Q: The target is a DUF6471 domain-containing protein from Pseudomonadota, with this sequence: MITQPDWTERASRYLKAELKRQGVTYDDLAARLNAIGFQETKASISNKISRGAFTAAFFLAALHVAGAQVVRIDDA

The starting antibody Fv, numbered sequentially along its heavy (H:) and light (L:) chains, is: VH: QVQLVQSGAEVKKPGASVKVSCKASGYIFINFLHHWVRQAPGQRPEWMGWIYPRYDKAKYSQKFQDRVNLTRDTSASTVFMELINLRFEDTAIYYCIRGGYKLPWGQGTLVTVSS VL: EIVLTQSPLSLPVTLGQPASISCRSSQDLEDAEGNIDLNWFQQRPGQSPRRLIYKASNRDSGVPDRFSGSGSGTDFTLRISRVEAEDIGVYYCMQKDNGPMTFGQGTRLEIK

Predicted complex (target, then binder):
Amino acid sequence: MITQPDWTERASRYLKAELKRQGVTYDDLAARLNAIGFQETKASISNKISRGAFTAAFFLAALHVAGAQVVRIDDA
Amino acid sequence: QVQLVQSGAEVKKPGASVKVSCKASGYIFINFLHHWVRQAPGQRPEWMGWIYPRYDKAKYSQKFQDRVNLTRDTSASTVFMELINLRFEDTAIYYCIRGGYKLPWGQGTLVTVSS
Amino acid sequence: EIVLTQSPLSLPVTLGQPASISCRSSQDLEDAEGNIDLNWFQQRPGQSPRRLIYKASNRDSGVPDRFSGSGSGTDFTLRISRVEAEDIGVYYCMQKDNGPMTFGQGTRLEIK
């Protein structure tokens, strides 16, 4: 039985893997997100990814500015 | 292959302006921040700002914000750095750098300010 | 504003001997996941800077294994196990994790 903590860890791993694939560091991600109206720092992004408790809006926006076009749930 | 190719060396008089181009290839241009850094003779490199071509947004170093304008031409995959009211101390090599993990550098553009 | 302070600023060495360069950051560069965005650059006379080390300890592609980086928190070290003539130049540490890129003052490595 998969629990909510397991899904937060999956989301964190998915986002980390995509950022690595796209060659995006956390400071770079913060700058990209802030260009579209977020208020992030390297530290705030690191905390959110470490906890895996970020919003769906943050997750989708981060993937978008990183250059992801598709989210594959089976890969999470 | 990721490449950043900058425009050629320039010689300018004090009070003039210079616009350096940096043409990108080998990646999706609009997805990356592009930084500008300069290095005066015998000095450490110093950051001037970045531009995010997708949204035409720029951030500037406080030192340069009144004299630097960063722009882009998305159809040509090119970013530009314009520095106005040139002084002798602006003599430096100017570099563009693509942001992200790898941080590839352009080859540099020597700008010499002399009377 | 993160300040990087290098020592020594001038480093004369004998060919074939080791060299060690320190970089101290005004702020901890380690994030909550242990990632460190500290880079080392080499600038040979008349050339553009070349990255040697990223994430404090990883050699960039094509960098000889005599170059190594170490450190955590605020204290970082670049080591050259055996200095060669082609290593003459200025070495910079660099970080970018608070927006603006900042560089150390540089360490000029010379053969004595």
């Amino acid at each position: 039985m998969i629990t909510q903590p397991d899904w937060t860890e999956r989301a964190s791993r998915y986002l980390k893997a995509e950022l690595k694939r796209q060659g995006v560091t956390y400071d770079d991600l913060a700058a990209r997100l802030n260009a579209i109206g977020f208020q992030e720092t390297k530290a705030s992004i690191s905390n959110k990814i470490s906890r895996g408790a970020f919003t769906a809006a943050f997750f989708l926006a981060a993937l978008h500015v990183a250059g992801a076009q598709v989210v594959r749930i089976d890969d999470a | 292959q990721v490449q950043l190719v900058q425009s050629g060396a320039e010689v300018k008089k004090p009070g003039a302006s210079v616009k350096v181009s940096c043409k990108a290839s080998g990646y999706i241009f609009i997805n990356f921040l592009h930084h500008w850094v300069r290095q005066a003779p015998g000095q450490r490199p110093e950051w001037m700002g970045w531009i995010y071509p997708r949204y035409d947004k720029a951030k500037y170093s406080q030192k340069f914000q009144d004299r630097v304008n960063l722009t882009r031409d998305t159809s040509a995959s090119t970013v530009f750095m314009e520095l106005i009211n040139l002084r002798f101390e602006d003599t430096a090599i100017y570099y563009c750098i693509r942001g992200g993990y790898k941080l590839p550098w352009g080859q540099g553009t020597l700008v010499t300010v002399s009377s | 504003e993160i300040v990087l302070t290098q020592s020594p600023l001038s480093l004369p060495v004998t060919l074939g001997q080791p060299a060690s360069i320190s970089c101290r950051s005004s702020q901890d560069l380690e994030d909550a996941e242990g990632n460190i965005d500290l880079n080392w650059f080499q600038q040979r006379p008349g050339q553009s800077p070349r990255r040697l080390i990223y994430k404090a300890s990883n050699r960039d592609s094509g960098v000889p294994d005599r170059f190594s980086g170490s450190g955590s928190g605020t204290d970082f070290t670049l080591r050259i196990s055996r200095v060669e003539a082609e290593d003459i130049g200025v070495y910079y540490c660099m970080q970018k994790d608070n927006g603006p890129m900042t560089f150390g003052q540089g360490t000029r490595l010379e053969i004595k």

A: All structures and binding effects here are computed predictions, not measurements.

Q: The first trial is L:E33M/L:K96R. What do the original residues touch?

A: L:E33 lies against target Y26 and hydrogen-bonds to it and to the backbone of target S50. L:K96 hydrogen-bonds to target T25 and forms a salt bridge with D27. The variant is predicted to bind more weakly, so the starting design remains the reference, the best so far. No reliable pose emerges, though losing the glutamate's hydrogen bonds is a plausible cost.

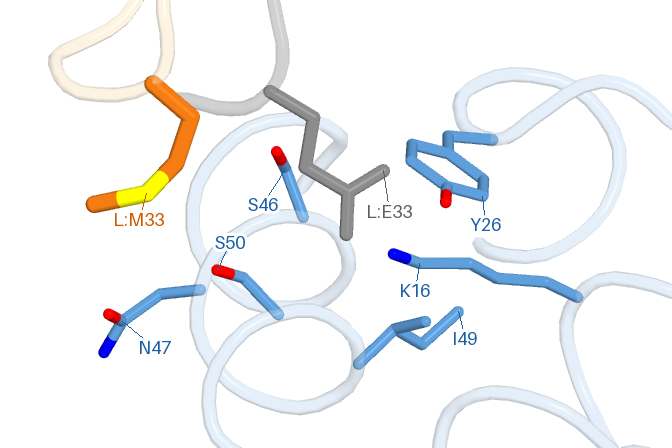
L:E33M near target K16, Y26, S46 and S50, with the old side chain gray, the new one orange and target residues blue. Here and below, any dashes link polar atoms that lie close in one sampled model; the discussion ignores those that don't recur across predictions.

Q: What about H:R54K/H:Y101S?

A: H:R54 only grazes target H64. H:Y101 rests on target G23 and T25, with a backbone-to-backbone hydrogen bond to G23. Predicted binding is tighter, and this becomes the reference. The lysine settles against H64, while the serine keeps the G23 contacts and gives up T25. A backbone bond needs no aromatic ring, which may explain why serine suffices, but either mutation could supply the gain.

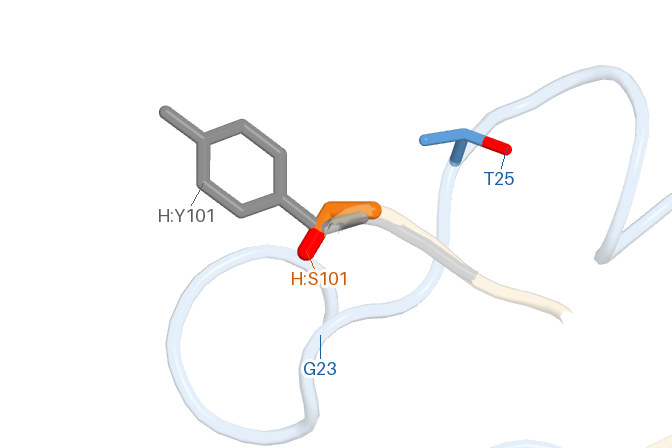
H:Y101S beside target G23 and T25.

Q: What happens with H:K57T/H:G100F?

A: H:K57 leans on target A35, and the backbone of H:G100 hydrogen-bonds to target D28. This pair is predicted to bind far more weakly and is dropped. With no dependable pose, the cause is a guess: phenylalanine may crowd a spot where glycine lets the loop approach closely, or threonine may fall short of A35.

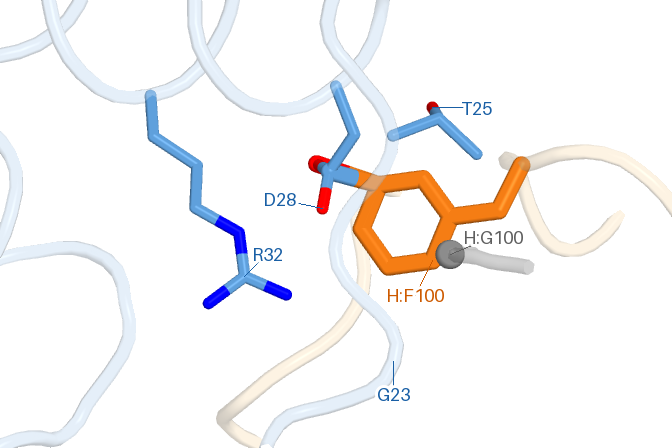
H:G100F with target G23, T25, D28 and R32.

Q: And H:Y52R/L:D97W?

A: H:Y52 sits against target R32 and A35, while L:D97 just brushes target K42. The prediction is much weaker binding, so the reference stands. The complex cannot be modelled with confidence. An arginine next to R32 would bring like charges together, although the bulky tryptophan could also be responsible.

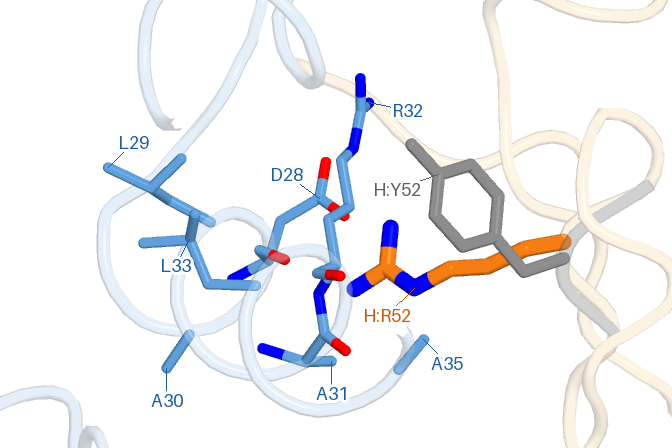
H:Y52R laid onto the earlier pose, near target D28, A31, R32 and A35.

Q: What does L:N35D do?

A: L:N35, in CDR-L1, has only a glancing contact with target Y26. The variant is predicted to bind more tightly and takes over as the reference. Yet the aspartate has no lasting contact with the target, and the backbone bond from H:G100 to target D28 drops out. The contacts do not explain this gain.

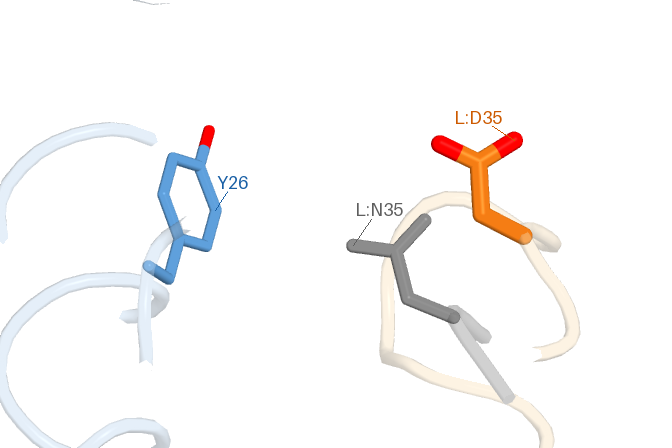
L:N35D and target Y26.

Q: How does L:L29D/L:K96F fare?

A: L:L29 makes no consistent target contact, and L:K96 by now only skims target T25 and D27. Tighter binding is predicted, and both mutations are carried forward. L:D29 lies against target K42 and forms a salt bridge with it, while L:F96 rests on D27.

The neighbors shift too. The backbone of L:A32 hydrogen-bonds to target S46, and L:N98 bonds through its own backbone to D27 and also to the backbone of K42. L:D97 loses its T25 contacts but escapes the like charge of D27. The new charge pair and the eased repulsion probably help, though neither mutation is tested alone.

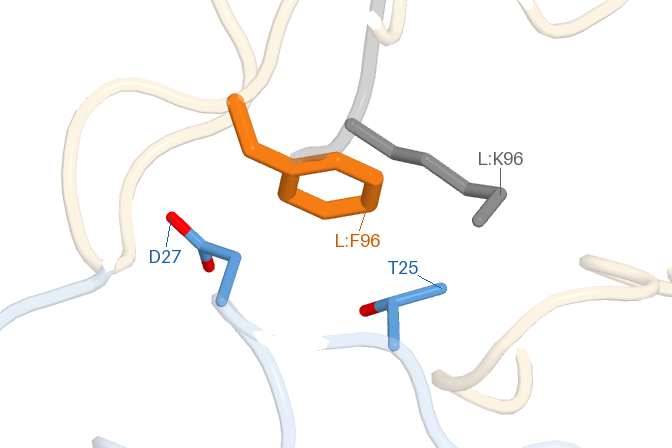
L:K96F next to target T25 and D27.

Q: What comes of H:G100N/L:G99H?

A: H:G100 lightly touches target G23, T25 and D28, and the backbone of L:G99 hydrogen-bonds to target D27. Modelled binding is far weaker, and both glycines stay. The asparagine merely grazes G23 and D28, and the histidine meets target A31 in place of the D27 bond. L:N98 loses its bond to the K42 backbone, and L:D97 is again close to D27. Added side chains may displace loops that need to lie close to the target.

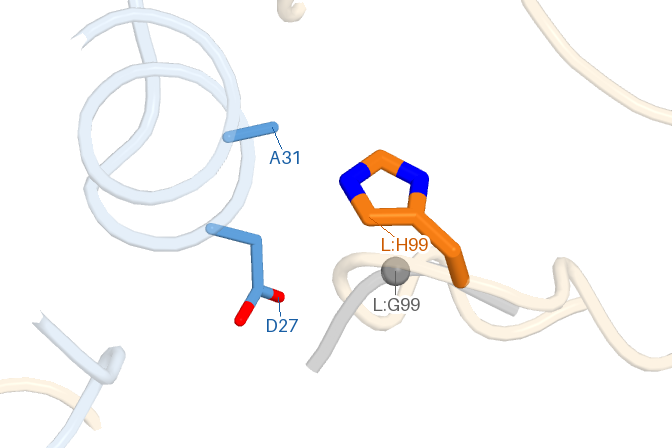
L:G99H with target D27 and A31.

Q: What about H:Y52V on its own?

A: The tyrosine in CDR-H2 spans target R32 and A35. With valine, the design is predicted to bind much more weakly, so the reference is unchanged. Valine reaches only A35, and H:L33 also loses R32, while H:Y55 picks up target V65. This single mutation suggests that the long, flat ring matters, both covering the arginine and supporting neighboring contacts.

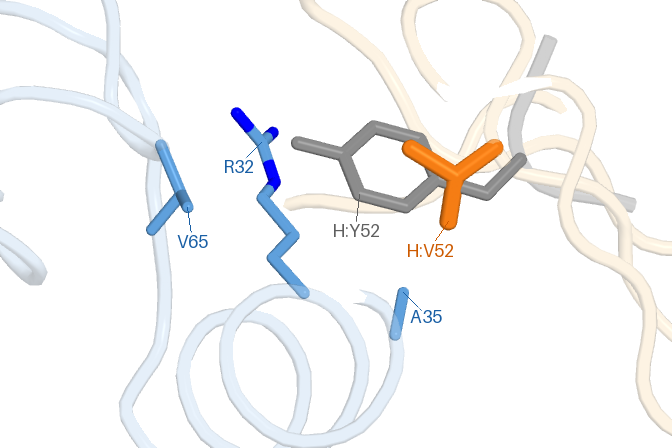
H:Y52V among target R32, A35 and V65.

Q: And H:Y52T/L:E33K?

A: H:Y52 covers target R32 and A35. In the current reference, L:E33 lies along target K16, forms a salt bridge with it and hydrogen-bonds to Y26. Predicted binding weakens sharply, and neither mutation is kept. Threonine hardly reaches A35, H:K57 loses that residue too, and the new lysine only brushes target S46. Losing the ring and reversing the charge facing K16 probably both hurt.

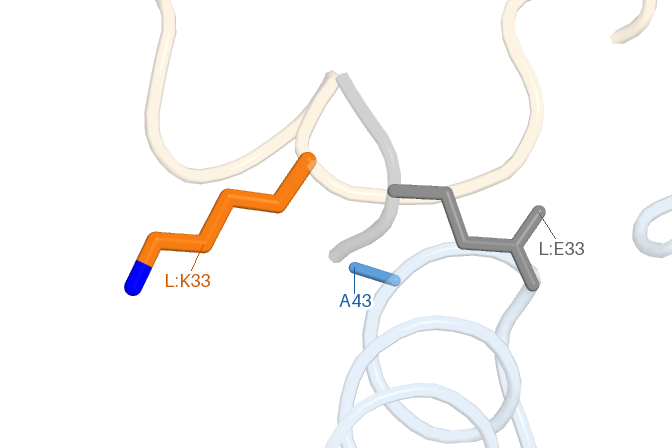
L:E33K near target A43, with the old binder laid onto the new pose.

Q: What is the effect of H:L33M?

A: H:L33, in CDR-H1, presses against target R32. The methionine version is predicted to bind more weakly, so leucine stays. Methionine keeps R32 and adds target A31, so the contacts alone do not account for the loss. Leucine's branched, less flexible shape may simply fit better.

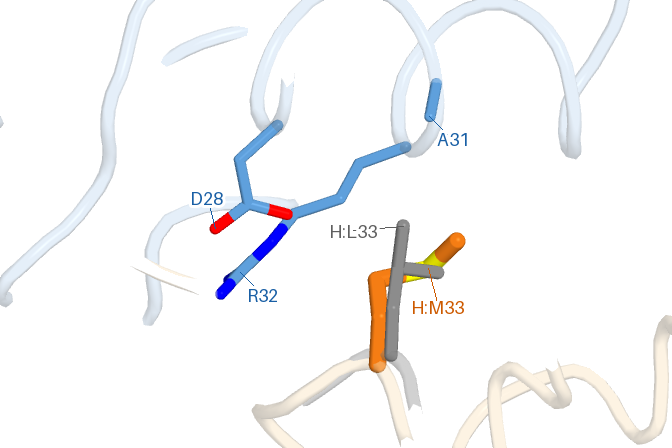
H:L33M beside target D28, A31 and R32.

Q: How about H:F32D/L:D37L?

A: H:F32 is in marginal contact with target Q22 and R32, and L:D37 forms a salt bridge with target K42. Weaker binding is predicted, and the reference holds. H:D32 makes a salt bridge with R32 and the backbone of L:F96 gains a hydrogen bond to K42, but L:L37 scarcely touches that lysine. The new charge pair apparently does not make up for the lost one, the removal of the phenylalanine, or both.

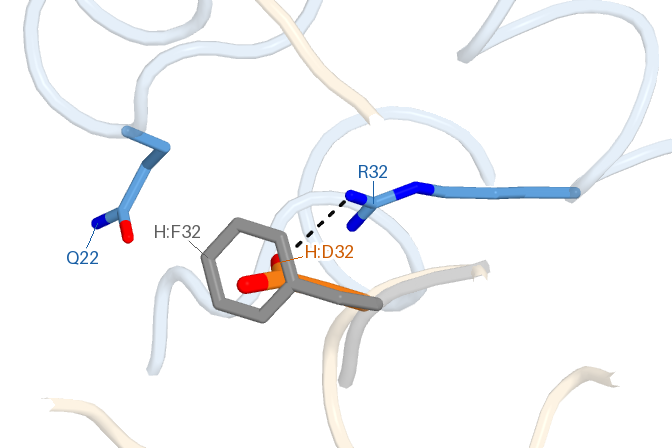
H:F32D with target Q22 and R32.

Q: What happens with H:Y52I/H:Y55H?

A: H:Y52 rests on target R32 and A35, while H:Y55 lies against target I36 and hydrogen-bonds to H64. The variant is predicted to bind far more weakly and is set aside. Isoleucine keeps R32 but not A35, and histidine keeps I36 but not the H64 bond, while H:L33 gains target A31. Each smaller side chain seems to do only part of a tyrosine's job.

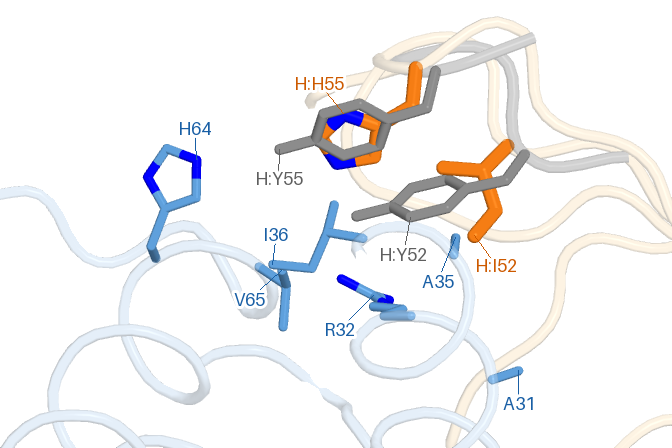
H:Y52I/H:Y55H near target R32, A35, I36 and H64.

Q: And H:L33K/L:N98K?

A: H:L33 contacts target R32. L:N98 hydrogen-bonds through its backbone to target D27, and also bonds to the backbone of K42. The computed result is much weaker binding, leaving the reference in place. No trustworthy pose is available, but each lysine would sit near a positive target residue, R32 or K42, so repulsion is a reasonable suspicion.

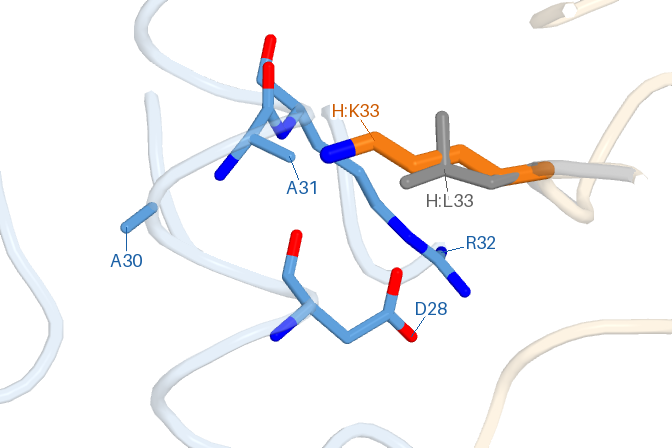
H:L33K laid onto the earlier pose, near target D28, A31 and R32.

Q: What does L:E33D/L:P100T do?

A: L:E33 lies along target K16, pairs with its charge and hydrogen-bonds to Y26. L:P100 has no regular contact with the target. This design is predicted to bind more tightly and becomes the reference. Aspartate preserves the salt bridge and hydrogen bond, and now nestles against Y26 instead of K16. Threonine makes no stable target contact, and L:N98 loses its bond to the K42 backbone. The shorter acid may fit more snugly, or replacing proline may relax CDR-L3; the trial cannot separate these.

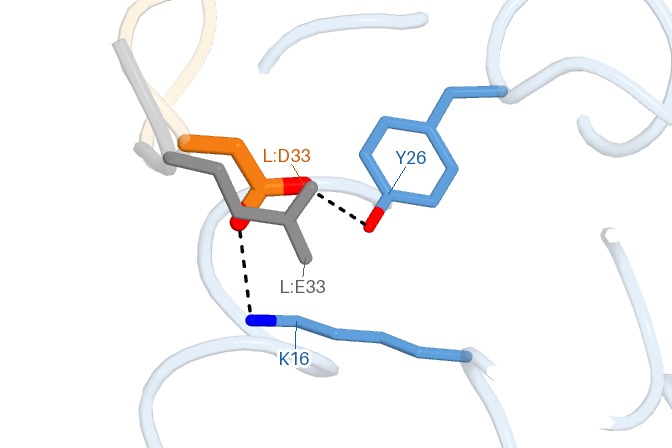
L:E33D with target K16 and Y26.

Q: What about L:D31R/L:D37T?

A: L:D31 sits against target Y26 and S46, and L:D37 has its salt bridge to target K42. Binding is predicted to be far weaker, so both aspartates remain. The pose is too uncertain to read. Removing these acids and adding an arginine probably suits a surface bearing K16 and K42 poorly.

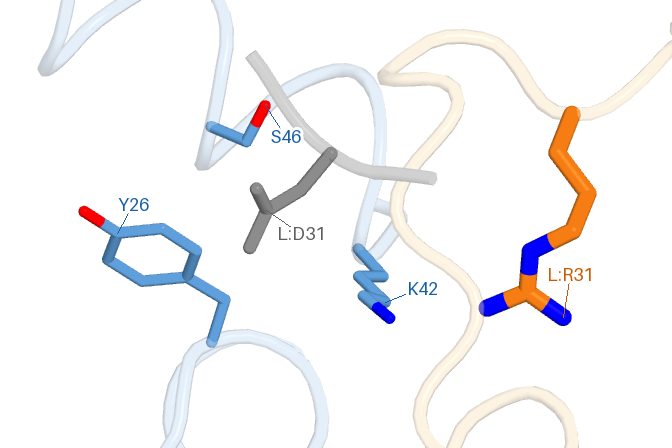
L:D31R laid onto the earlier pose, beside target Y26, K42 and S46.

Q: How does L:F96R/L:D97N fare?

A: L:F96 rests on target D27, which L:D97 only grazes. The pair is predicted to bind more weakly and is not carried forward. Arginine forms no salt bridge and just skims target T25 and D27, while the asparagine remains marginal. H:S101 gains a hydrogen bond to the backbone of target G23. Position L:96 seems better served by a ring lying against the surface than by a positive charge, though the asparagine may contribute.

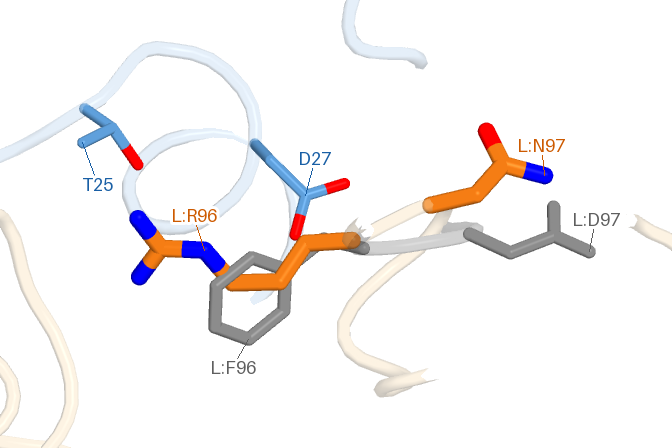
L:F96R/L:D97N near target T25 and D27.

Q: And H:Y55G/L:D29Q?

A: H:Y55 contacts target I36 and hydrogen-bonds to H64. L:D29 lies against target K42, holding it with a salt bridge and a backbone hydrogen bond. Predicted binding is weaker, and the reference is retained. Glycine hardly touches target A35 and I36, glutamine keeps only the backbone bond, and H:Y52 loses a hydrogen bond to the backbone of target V65. The missing ring and the missing charge are both likely costs.

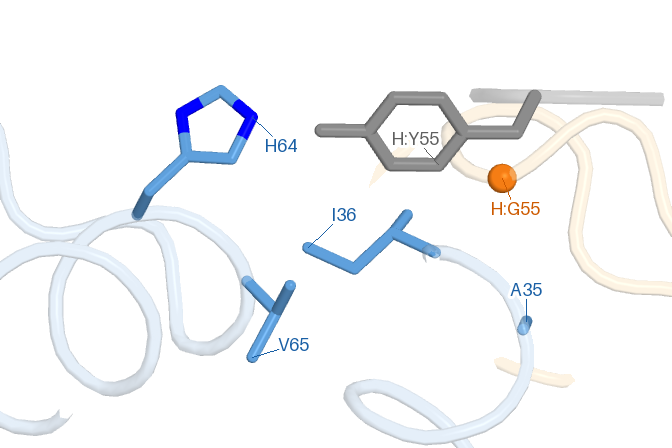
H:Y55G with target A35, I36, H64 and V65.

Q: What comes of H:K54F/L:D29L?

A: H:K54 now only brushes target H64, while L:D29 engages target K42 through both side chain and backbone. This variant is predicted to bind more weakly and is dropped. Phenylalanine does lie against H64, but leucine all but loses K42. Also gone are the H:Y52 bond to the V65 backbone, the H:K57 contact with A35 and the close fit of L:D33 against Y26. As with glutamine, losing the acid at L:29 may contribute, although neither replacement is tested alone.

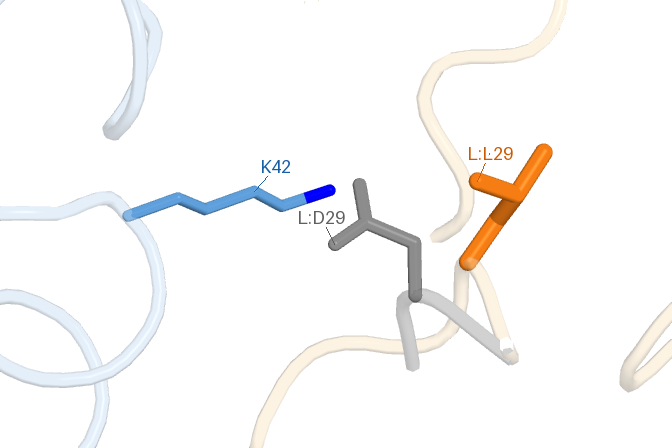
L:D29L beside target K42.

Q: Which design is best overall?

A: It is the reference carrying H:R54K/H:Y101S/L:L29D/L:E33D/L:N35D/L:K96F/L:P100T. It is predicted to bind far more tightly than the starting design, and its interface is modelled with confidence.

Its sequence is: VH: QVQLVQSGAEVKKPGASVKVSCKASGYIFINFLHHWVRQAPGQRPEWMGWIYPKYDKAKYSQKFQDRVNLTRDTSASTVFMELINLRFEDTAIYYCIRGGSKLPWGQGTLVTVSS VL: EIVLTQSPLSLPVTLGQPASISCRSSQDDEDADGDIDLNWFQQRPGQSPRRLIYKASNRDSGVPDRFSGSGSGTDFTLRISRVEAEDIGVYYCMQFDNGTMTFGQGTRLEIK

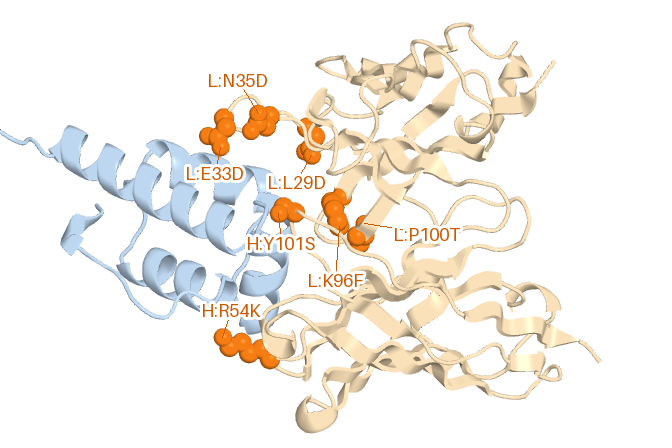
The whole final complex, with the target pale blue, the binder pale orange and side chains that differ from the start as orange spheres.

Q: What does this target want from a binder?

A: The predictions favor aromatic and nonpolar contact from the heavy chain along the target's A31 to I36 stretch. Tyrosine at H:52 has the clearest support, covering R32 and A35 and bonding to the V65 backbone. Around it are leucine at H:33 on R32, H:W50 on A31, H:K57 on A35, and tyrosine at H:55 reaching I36 and H64.

On the light chain they favor an acidic CDR-L1: L:D29 and L:D37 pair with target K42, L:D33 meets K16 and Y26, and L:D31 rests on Y26 and S46. Aspartate is also preferred at L:35, without a clear contact to explain it. Target G23, D27 and D28 are held largely by backbone hydrogen bonds from H:S101, L:N98, L:G99 and H:G100, with phenylalanine at L:96 lying against D27.

The predictions argue against replacing H:Y52, enlarging H:G100 or L:G99, stripping acids from CDR-L1, or placing positive charges near target K16, R32 and K42. Apart from the H:Y52 requirement, those warnings rest on paired mutations, so they are less certain for any one position.